# Fitting a helical minibinder to a bacterial ester cyclase

This site on a bacterial ester cyclase poses a problem of mixed chemistry. Leucines, a valine and a tryptophan lie among glycines and alanines, with backbone polar groups and a pair of glutamates close by. Whatever covers such a surface displaces water from polar and nonpolar atoms alike, at very different costs. The binder here is an 84-residue minibinder that meets the site mainly through its fourth helix.

Target sequence: MTNTDTSDLRKRREAVVNAHIEAEAVTHDVAAALATFHHPRYEVPAVGAVADGGEAVEGLLTLLLGAFPDFWLKRLATYHADDAVIVECKFGGTHRGTWAGIAPTGNQMEVQSALIFVFEGENLVCEKVYFDHATILRQLTPSA

Starting binder: DEMFREILPRLEAILERYGSAEEVAEALRELLKEFGLEAPEDFARKAAEALMESFDRSPYALAFNLQLTIVQLEQRRRRRERRQ

A model of the two together, with the target as the first chain:
């Protein structure tokens, strides 16, 4: 692959990532977020979850936006690997629905995260989400 | 919301009492019956197995996956109602 071909591929992958983040964190449009995948799949190790397929990913995004209807994401950096786009970010929202067994508190939540968007060519086939769940949990429970 | 407030301490108790995926899965099945939840047949086994593969045996991870299952059941219910 030439340098020009690599640059074009990176731009096309970033367009997919941008559309995904827009749907998830700005418009909160689950169907639009699903549509950015060639194969819908999330891996979220912090909560031991793998959502594979459209129904499962719809469920996961519905859970997220139910817990934090004003979910937001601020990008800090973007990196490219041979088969992935990696986004360092912060994300957060207001705790308005159940999250991991915790009833809504009204608290603000914010955590730093790394998102790994796995590609086959231009095709998004998985999003891997990494964050410190203990940091989220401390914000959603009373201080000990 | 109120159901999960009751469920989280129960999940903590299950994790403190039982050490195998099979025992945790059975306890989860019993908990689901107690709350009248019709989860997929293999939910409890899969949730327990995923938990035992992690080093952080967190009740919050179990609660998250139970919540995800309930959301999917609600999605299926809504689709069924639209077809009627």
């Amino acid at each position: 692959m030439t340098n020009t071909d690599t640059s074009d591929l990176r731009k096309r992958r970033e367009a997919v990532v941008n559309a995904h983040i827009e749907a998830e964190a700005v418009t909160h449009d689950v169907a639009a977020a699903l549509a950015t995948f060639h194969h819908p799949r999330y891996e979220v190790p912090a909560v031991g979850a793998v959502a594979d397929g459209g129904e499962a990913v719809e469920g996961l995004l519905t859970l997220l936006l139910g817990a934090f209807p004003d979910f937001w994401l601020k990008r800090l950096a973007t990196y490219h690997a041979d088969d992935a786009v990696i986004v360092e970010c912060k994300f957060g929202g207001t705790h308005r629905g159940t999250w991991a067994g915790i009833a809504p508190t009204g608290n603000q939540m914010e955590v730093q995260s790394a998102l790994i968007f796995v590609f086959e060519g231009e095709n998004l086939v998985c999003e891997k989400v990494y964050f410190d769940h203990a940091t989220i949990l401390r914000q959603l429970t009373p201080s000990a | 919301d109120e159901m999960f407030r009751e469920i989280l301490p129960r999940l903590e108790a299950i994790l403190e009492r039982y050490g195998s995926a099979e025992e945790v899965a059975e306890a989860l099945r019993e908990l689901l019956k107690e709350f009248g939840l019709e989860a997929p047949e293999d939910f409890a086994r899969k949730a327990a197995e995923a938990l035992m593969e992690s080093f952080d045996r967190s009740p919050y991870a179990l609660a998250f996956n139970l919540q995800l299952t309930i959301v999917q059941l609600e999605q299926r219910r809504r689709r069924r109602e639209r077809r009627q």

All structures and binding outcomes here are computed predictions, not measurements. Each round mutates the incumbent, the best design so far, and mutations always refer to the binder.

## Along helix 4 and out to helix 1

Round 1 makes Gln72Met in helix 4, where the glutamine only grazes the target's Glu55 and Ala56. The mutation is predicted to be neutral for binding. Methionine settles against both residues, but small contacts come and go elsewhere, and the changes may cancel. The starting design remains the incumbent.

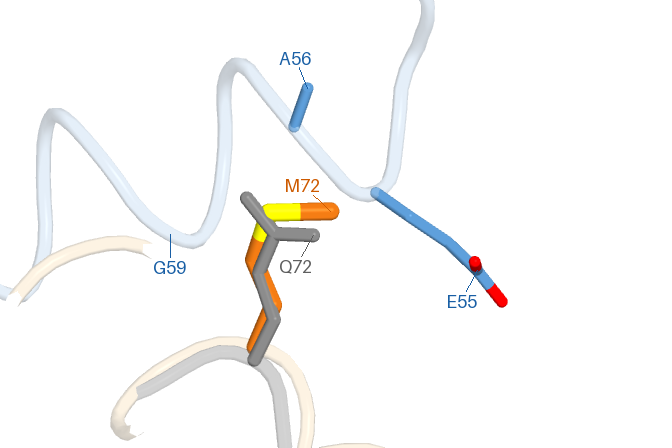
Gln72Met, with the old side chain in gray, the new one in orange, and target residues Glu55, Ala56 and Gly59 in blue. Throughout, dashed lines are the polar contacts of just the one model drawn; only those that persist from model to model count as bonds in the text.

Round 2, Asn65Tyr, replaces a helix 4 amide that hydrogen-bonds to the backbone of the target's Val47. Predicted binding holds, and the incumbent stays. Tyrosine finds no lasting partner on the target, which suggests that this hydrogen bond is dispensable.

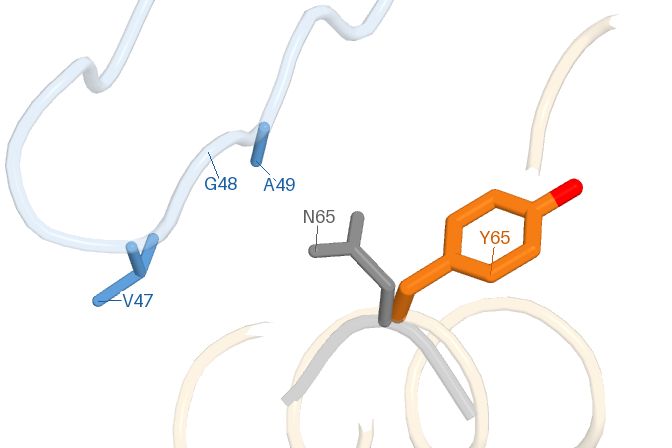
Asn65Tyr beside target residues Val47, Gly48 and Ala49.

Round 3 makes Arg5Lys in helix 1, where the arginine has no persistent target contact. The variant is modelled as an equally effective binder and is not kept. Lysine reaches the target's Ala103, but so peripheral a touch probably adds little.

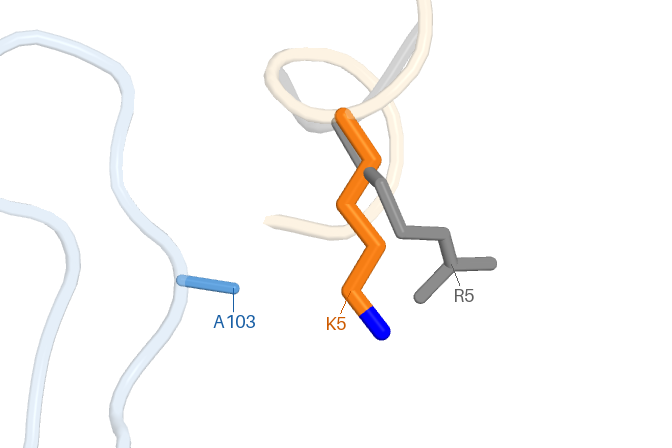
Arg5Lys near the target's Ala103.

## The hydrophobic patch and its border

Round 4, Tyr60Glu, changes a ring early in helix 4 that rests on the target's Ile102 and Leu137. Taken on its own, the mutation appears to favor binding in the model, and the variant becomes the incumbent. Glutamate keeps only the Leu137 contact, while the binder's Asn65 gains a hydrogen bond to the backbone of the target's Gly48. A smaller, readily solvated acid may suit this border better than a ring, though the contacts do not clearly explain the gain.

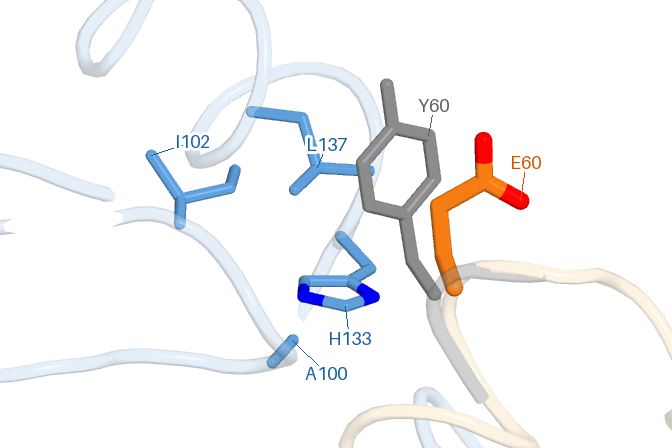
Tyr60Glu among target residues Ala100, Ile102, His133 and Leu137.

Round 5 combines Ala63Gly + Phe64Asn + Arg79Gly, all in helix 4. The alanine touches the target's Ala100, the arginine pairs with its Glu58, and the phenylalanine nestles among its Val47, Ala49, Leu60, Leu63, Trp99 and Ala100. The combination is expected to lower affinity greatly and is discarded. No reliable bound arrangement emerges. Putting an amide in that hydrophobic patch is a likely cause, but the glycines also remove contacts and may loosen the helix.

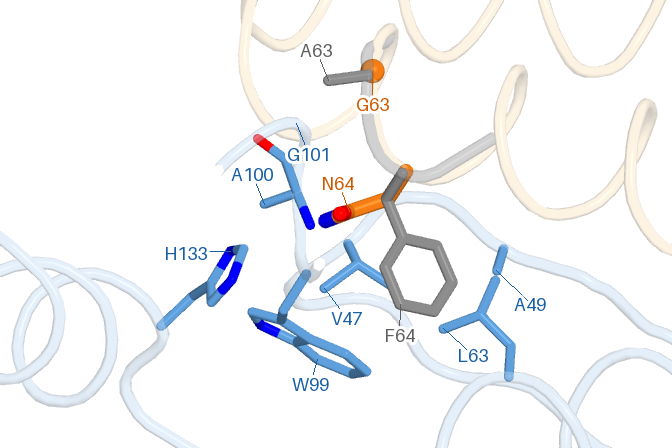
Phe64Asn + Ala63Gly, with target residues including Val47, Ala49, Leu63, Trp99 and Ala100.

Round 6 tries Glu60Leu + Gln67Trp + Gln75Tyr. The glutamate lies against the target's Leu137. The binder's Gln67 touches the target's Leu63 and Thr98 and hydrogen-bonds to its backbone at Thr98 and Ala100, while the binder's Gln75 touches the target's Glu58 and bonds to its backbone at Glu55 and Gly59. The set is predicted to be strongly unfavorable for binding and is dropped. The binder docks differently, with the leucine at the target's Glu55, the tryptophan at its Val47 backbone and the tyrosine at its Ala134 and Leu137. Two bulky rings may not fit where the glutamines sit, although no single mutation can be blamed.

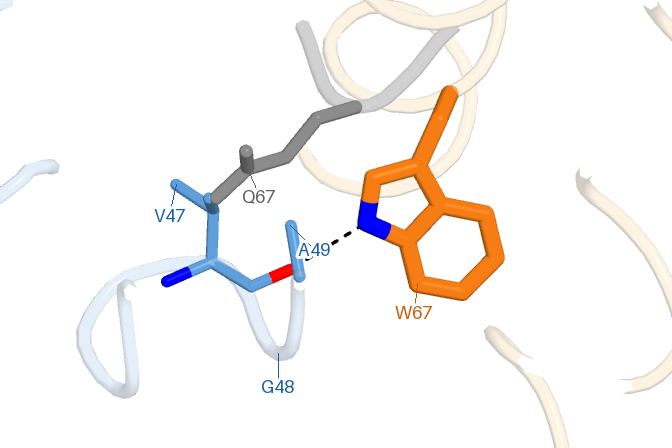
Gln67Trp near target residues Val47, Gly48 and Ala49, with the old binder superimposed on the new pose.

Round 7 makes Phe64Met, changing only the ring that spans the hydrophobic patch. Computed binding worsens sharply, so phenylalanine stays. Methionine still reaches the target's Val47, Leu63, Trp99 and Ala100, but loses its Ala49 and Leu60. Being nonpolar is apparently not enough, and a broad, rigid ring probably fills this space better than a flexible chain.

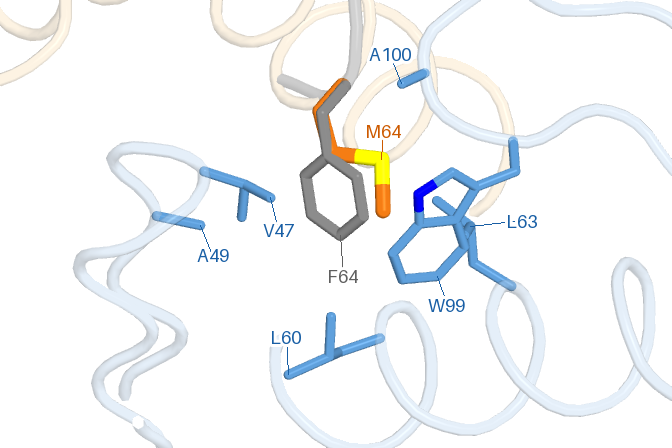
Phe64Met among target residues Val47, Ala49, Leu60, Leu63, Trp99 and Ala100.

Round 8, Leu68Phe, lies one helical turn along, where the leucine contacts the target's Gly59, Leu60 and Leu63. The variant is predicted to be a much stronger binder and takes over as incumbent. The ring keeps Gly59 and Leu60, gives up Leu63, and extends to the target's Ala51 and Ala56. Glycine and alanine leave shallow hollows in a surface, and a flat aromatic face plausibly covers these better than branched leucine.

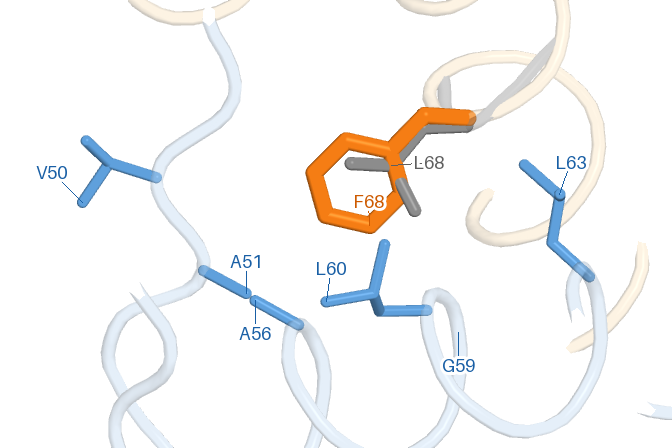
Leu68Phe against target residues Val50, Ala51, Ala56, Gly59, Leu60 and Leu63.

Round 9, Ala61Leu, enlarges a helix 4 residue that just brushes the target's Val47. By itself it appears binding-neutral in the model and is not retained. Leucine leans more fully on Val47, but the binder's Phe64 loses the target's Ala49, and the binder's Gln67 loses its bond to the target's Ala100. The extra packing may come at its neighbors' expense.

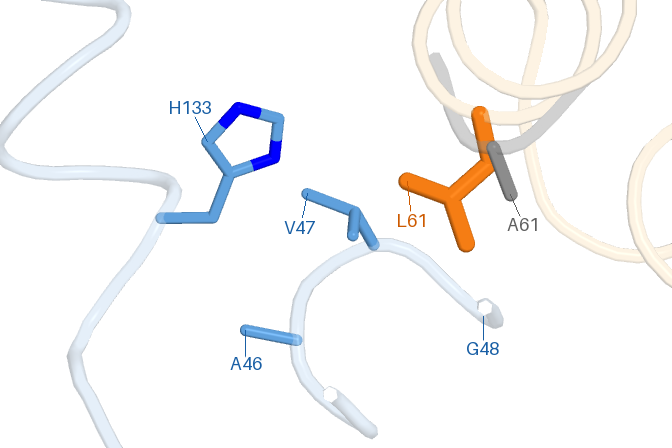
Ala61Leu beside target residues Ala46, Val47, Gly48 and His133.

## The target's acidic helix and neighboring strand

Round 10 makes Arg76His, late in helix 4, where arginine lies along the target's Glu55 and forms a salt bridge with it. The mutation is expected to lower affinity, and arginine stays. Histidine makes no stable target contact. Being shorter and mostly uncharged at neutral pH, it is presumably a poor partner for the carboxylate.

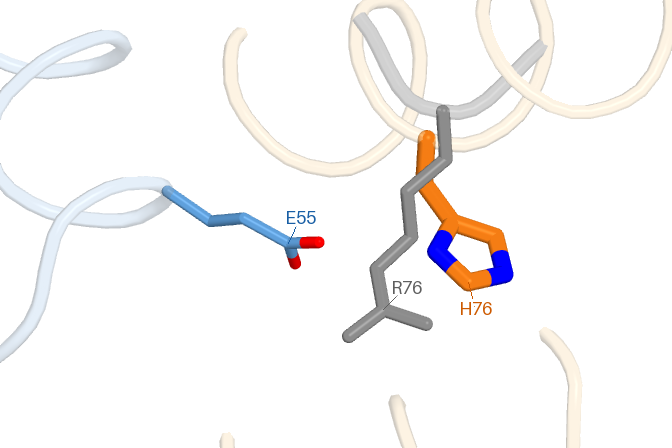
Arg76His opposite the target's Glu55.

Round 11 combines Glu6Arg + Val71Ile + Gln72Met. The glutamate, in helix 1, has no regular target contact, the valine sits on the target's Gly59 and Thr62, and the glutamine touches its Ala56. Together they are predicted to be highly unfavorable for binding, and none is kept. Arginine remains unengaged, isoleucine adds the target's Leu63, and methionine keeps Ala56. These contacts do not explain the loss, and the neutral result for Gln72Met in round 1 comes from a different background.

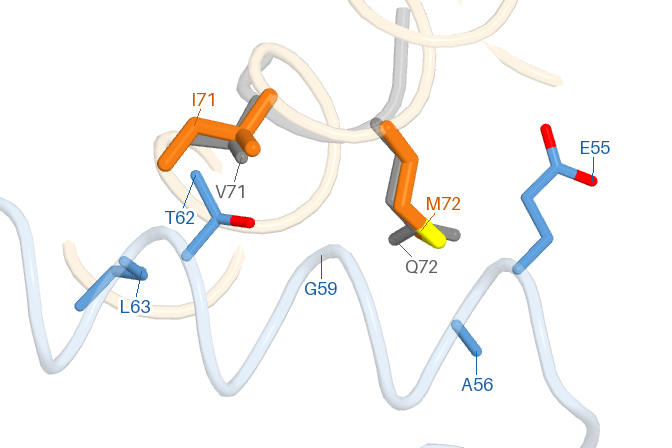
Val71Ile + Gln72Met along target residues Glu55, Ala56, Gly59, Thr62 and Leu63.

Round 12, Arg57Leu, moves to helix 3, where the arginine hydrogen-bonds to the backbone of the target's Pro45 and rests on its Gly48. Modelled binding holds, leaving the incumbent unchanged. Leucine loses the bond and only skims Gly48, so those contacts seem to contribute little overall.

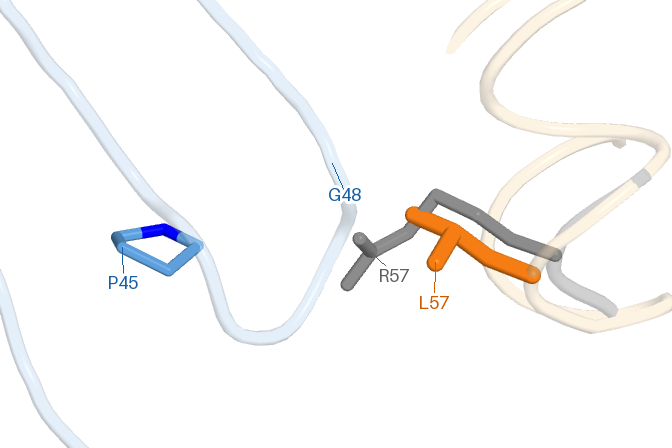
Arg57Leu near target residues Pro45 and Gly48.

Round 13 makes Gln75Ser. The glutamine lies over the target's Glu58 and hydrogen-bonds to its backbone at Glu55 and Gly59. The variant is predicted to be a much weaker binder and is set aside. Serine makes neither bond and scarcely reaches Glu58. Packing and hydrogen bonds disappear together, so the cause may simply be a side chain too short to cover this stretch of helix.

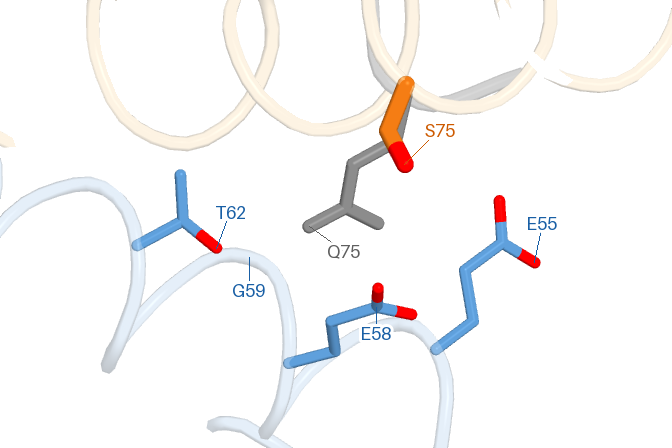
Gln75Ser facing target residues Glu55, Glu58, Gly59 and Thr62.

Round 14 tries Arg57Met + Val71Ile + Gln75Leu. The arginine meets the target's Pro45 and Gly48, the valine its Gly59 and Thr62, and the glutamine its Glu55, Glu58 and Gly59. Taken together, the mutations appear to favor binding in the model, and all three enter the incumbent. Methionine lies on Gly48, isoleucine extends to the target's Leu63, and leucine covers Glu58 without the glutamine's hydrogen bonds. Nonpolar packing may more than repay the lost bonds, but the credit cannot be assigned to any one mutation.

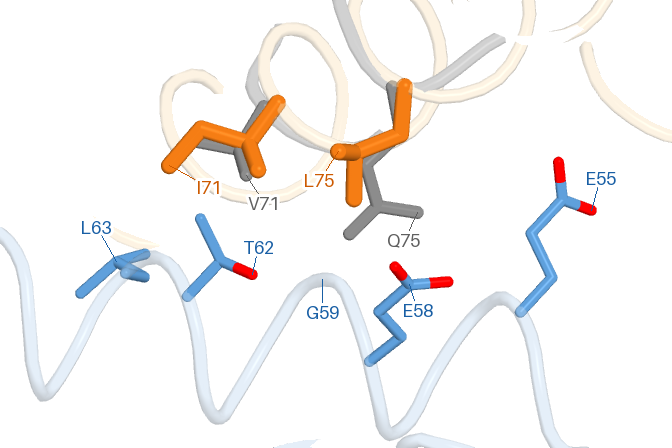
Val71Ile + Gln75Leu over target residues Glu55, Glu58, Gly59, Thr62 and Leu63.

## The middle of helix 4 and the target's tryptophan loop

Round 15 combines Ala63Thr + Phe64Ile + Phe68Arg. The alanine touches the target's Ala100, the first ring occupies the hydrophobic patch, and the second covers the target's Ala51, Ala56, Gly59 and Leu60. The combination is expected to lower affinity severely and is rejected. The binder shifts to another pose, in which threonine has no steady partner, isoleucine grazes the target's Ala134, and arginine lies on the target's Val47 while bonding to its Pro45 and Ala46 backbone. Losing both rings probably removes much of what seats the helix.

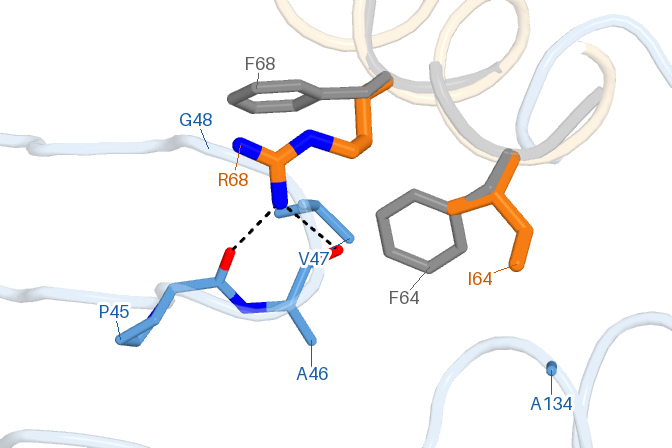
Phe68Arg + Phe64Ile with target residues Pro45, Ala46, Val47, Gly48 and Ala134, the old binder overlaid on the new pose.

Round 16, Gln67Val, changes the glutamine that touches the target's Leu63 and Thr98 and hydrogen-bonds to its loop backbone at Thr98 and Ala100. The mutation is predicted to be very unfavorable for binding, and glutamine stays. The variant cannot be placed on the target with confidence. Valine lacks both the reach and the amide to engage the loop, and its lower helix propensity may add to the cost.

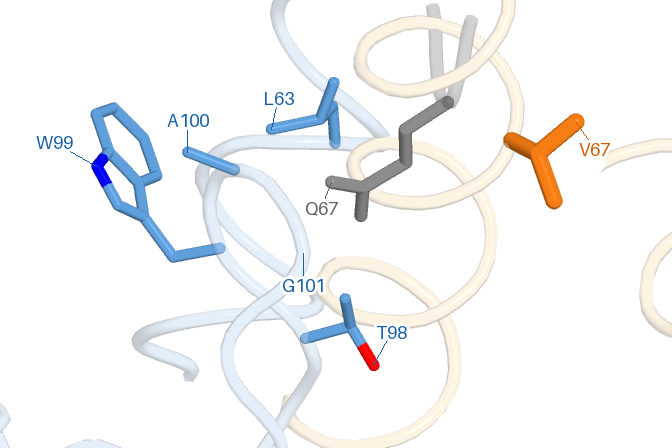
Gln67Val, laid onto the earlier design's pose, with target residues Leu63, Thr98, Trp99, Ala100 and Gly101.

## The flanks of the interface

Round 17, Glu60Asp, shortens the acid that touches the target's Leu137. Predicted binding holds, and glutamate is retained. Aspartate keeps that contact and also touches and hydrogen-bonds to the target's His133, with no evident benefit. Either acid seems to suit the position.

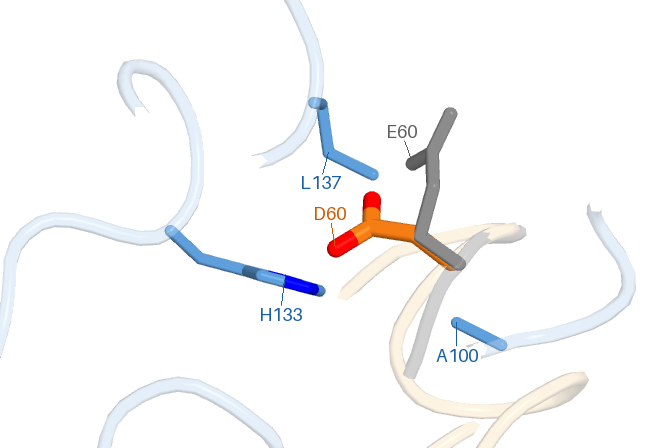
Glu60Asp beside target residues Ala100, His133 and Leu137.

Round 18 makes Met57Arg + Glu60Tyr + Ile71Val, restoring three starting residues. The methionine contacts the target's Gly48, the glutamate its Leu137, and the isoleucine its Gly59, Thr62 and Leu63. The variant is computed to be a far weaker binder, so the incumbent stands. Arginine finds no lasting contact, tyrosine regains the target's Ile102, and valine loses Leu63. The result agrees with round 4's preference for glutamate over tyrosine, though lost packing at the other two positions may contribute.

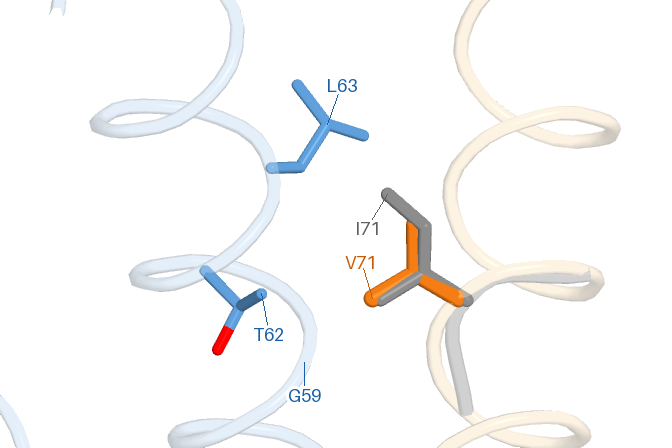
Ile71Val against target residues Gly59, Thr62 and Leu63.

Round 19, Leu75Ile, moves the branch point of the side chain covering the target's Glu58. On its own it appears binding-neutral in the model, and leucine stays. Isoleucine covers the same residue, which suggests that bulk matters more here than exact shape. The binder's Gln67 loses its bond to the target's Ala100 at no apparent cost.

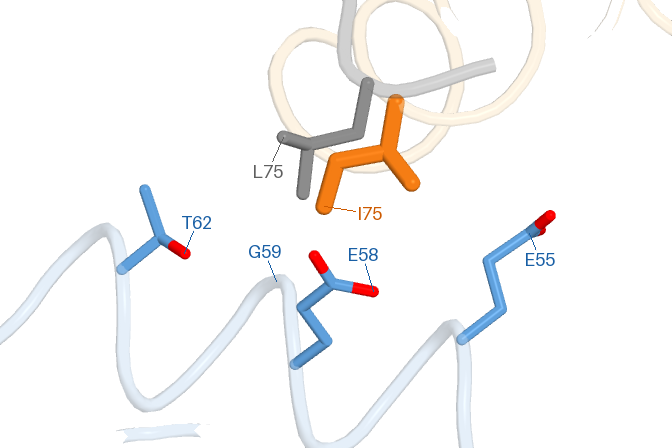
Leu75Ile facing target residues Glu55, Glu58, Gly59 and Thr62.

## The whole interface

The best design is the incumbent from round 14, which carries Arg57Met + Tyr60Glu + Leu68Phe + Val71Ile + Gln75Leu. It is predicted to bind far better than the starting design, and its interface is modelled with confidence.

Final binder: DEMFREILPRLEAILERYGSAEEVAEALRELLKEFGLEAPEDFARKAAEALMESFDMSPEALAFNLQFTIIQLELRRRRRERRQ

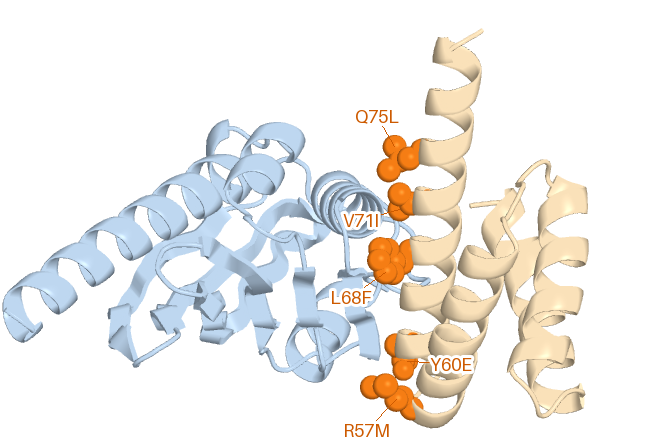
The final complex, with the target in pale blue, the binder in pale orange, and side chains that differ from the start as orange spheres.

The predictions favor a helix anchored by two aromatic rings and an amide. The binder's Phe64 fills the patch around the target's Val47, Leu60, Leu63 and Trp99, its Phe68 covers the target's small Ala51, Ala56 and Gly59, and its Gln67 hydrogen-bonds to the target's loop backbone around Thr98.

Around that core, they favor an acid over tyrosine at binder position 60, arginine at 76 to pair with the target's Glu55, and a side chain at 75 large enough to cover the target's Glu58, such as leucine or isoleucine. The binder's Met57 and Ile71 are supported only in combination with other mutations. Single changes at binder positions 5, 57, 61, 65 and 72 make little predicted difference, even where they add a contact.

The changes to avoid, by these predictions, are methionine for the ring at 64, valine for the amide at 67, a short side chain at 75, loss of the salt bridge at 76, and wholesale replacement of the core residues that appear to hold the helix in place.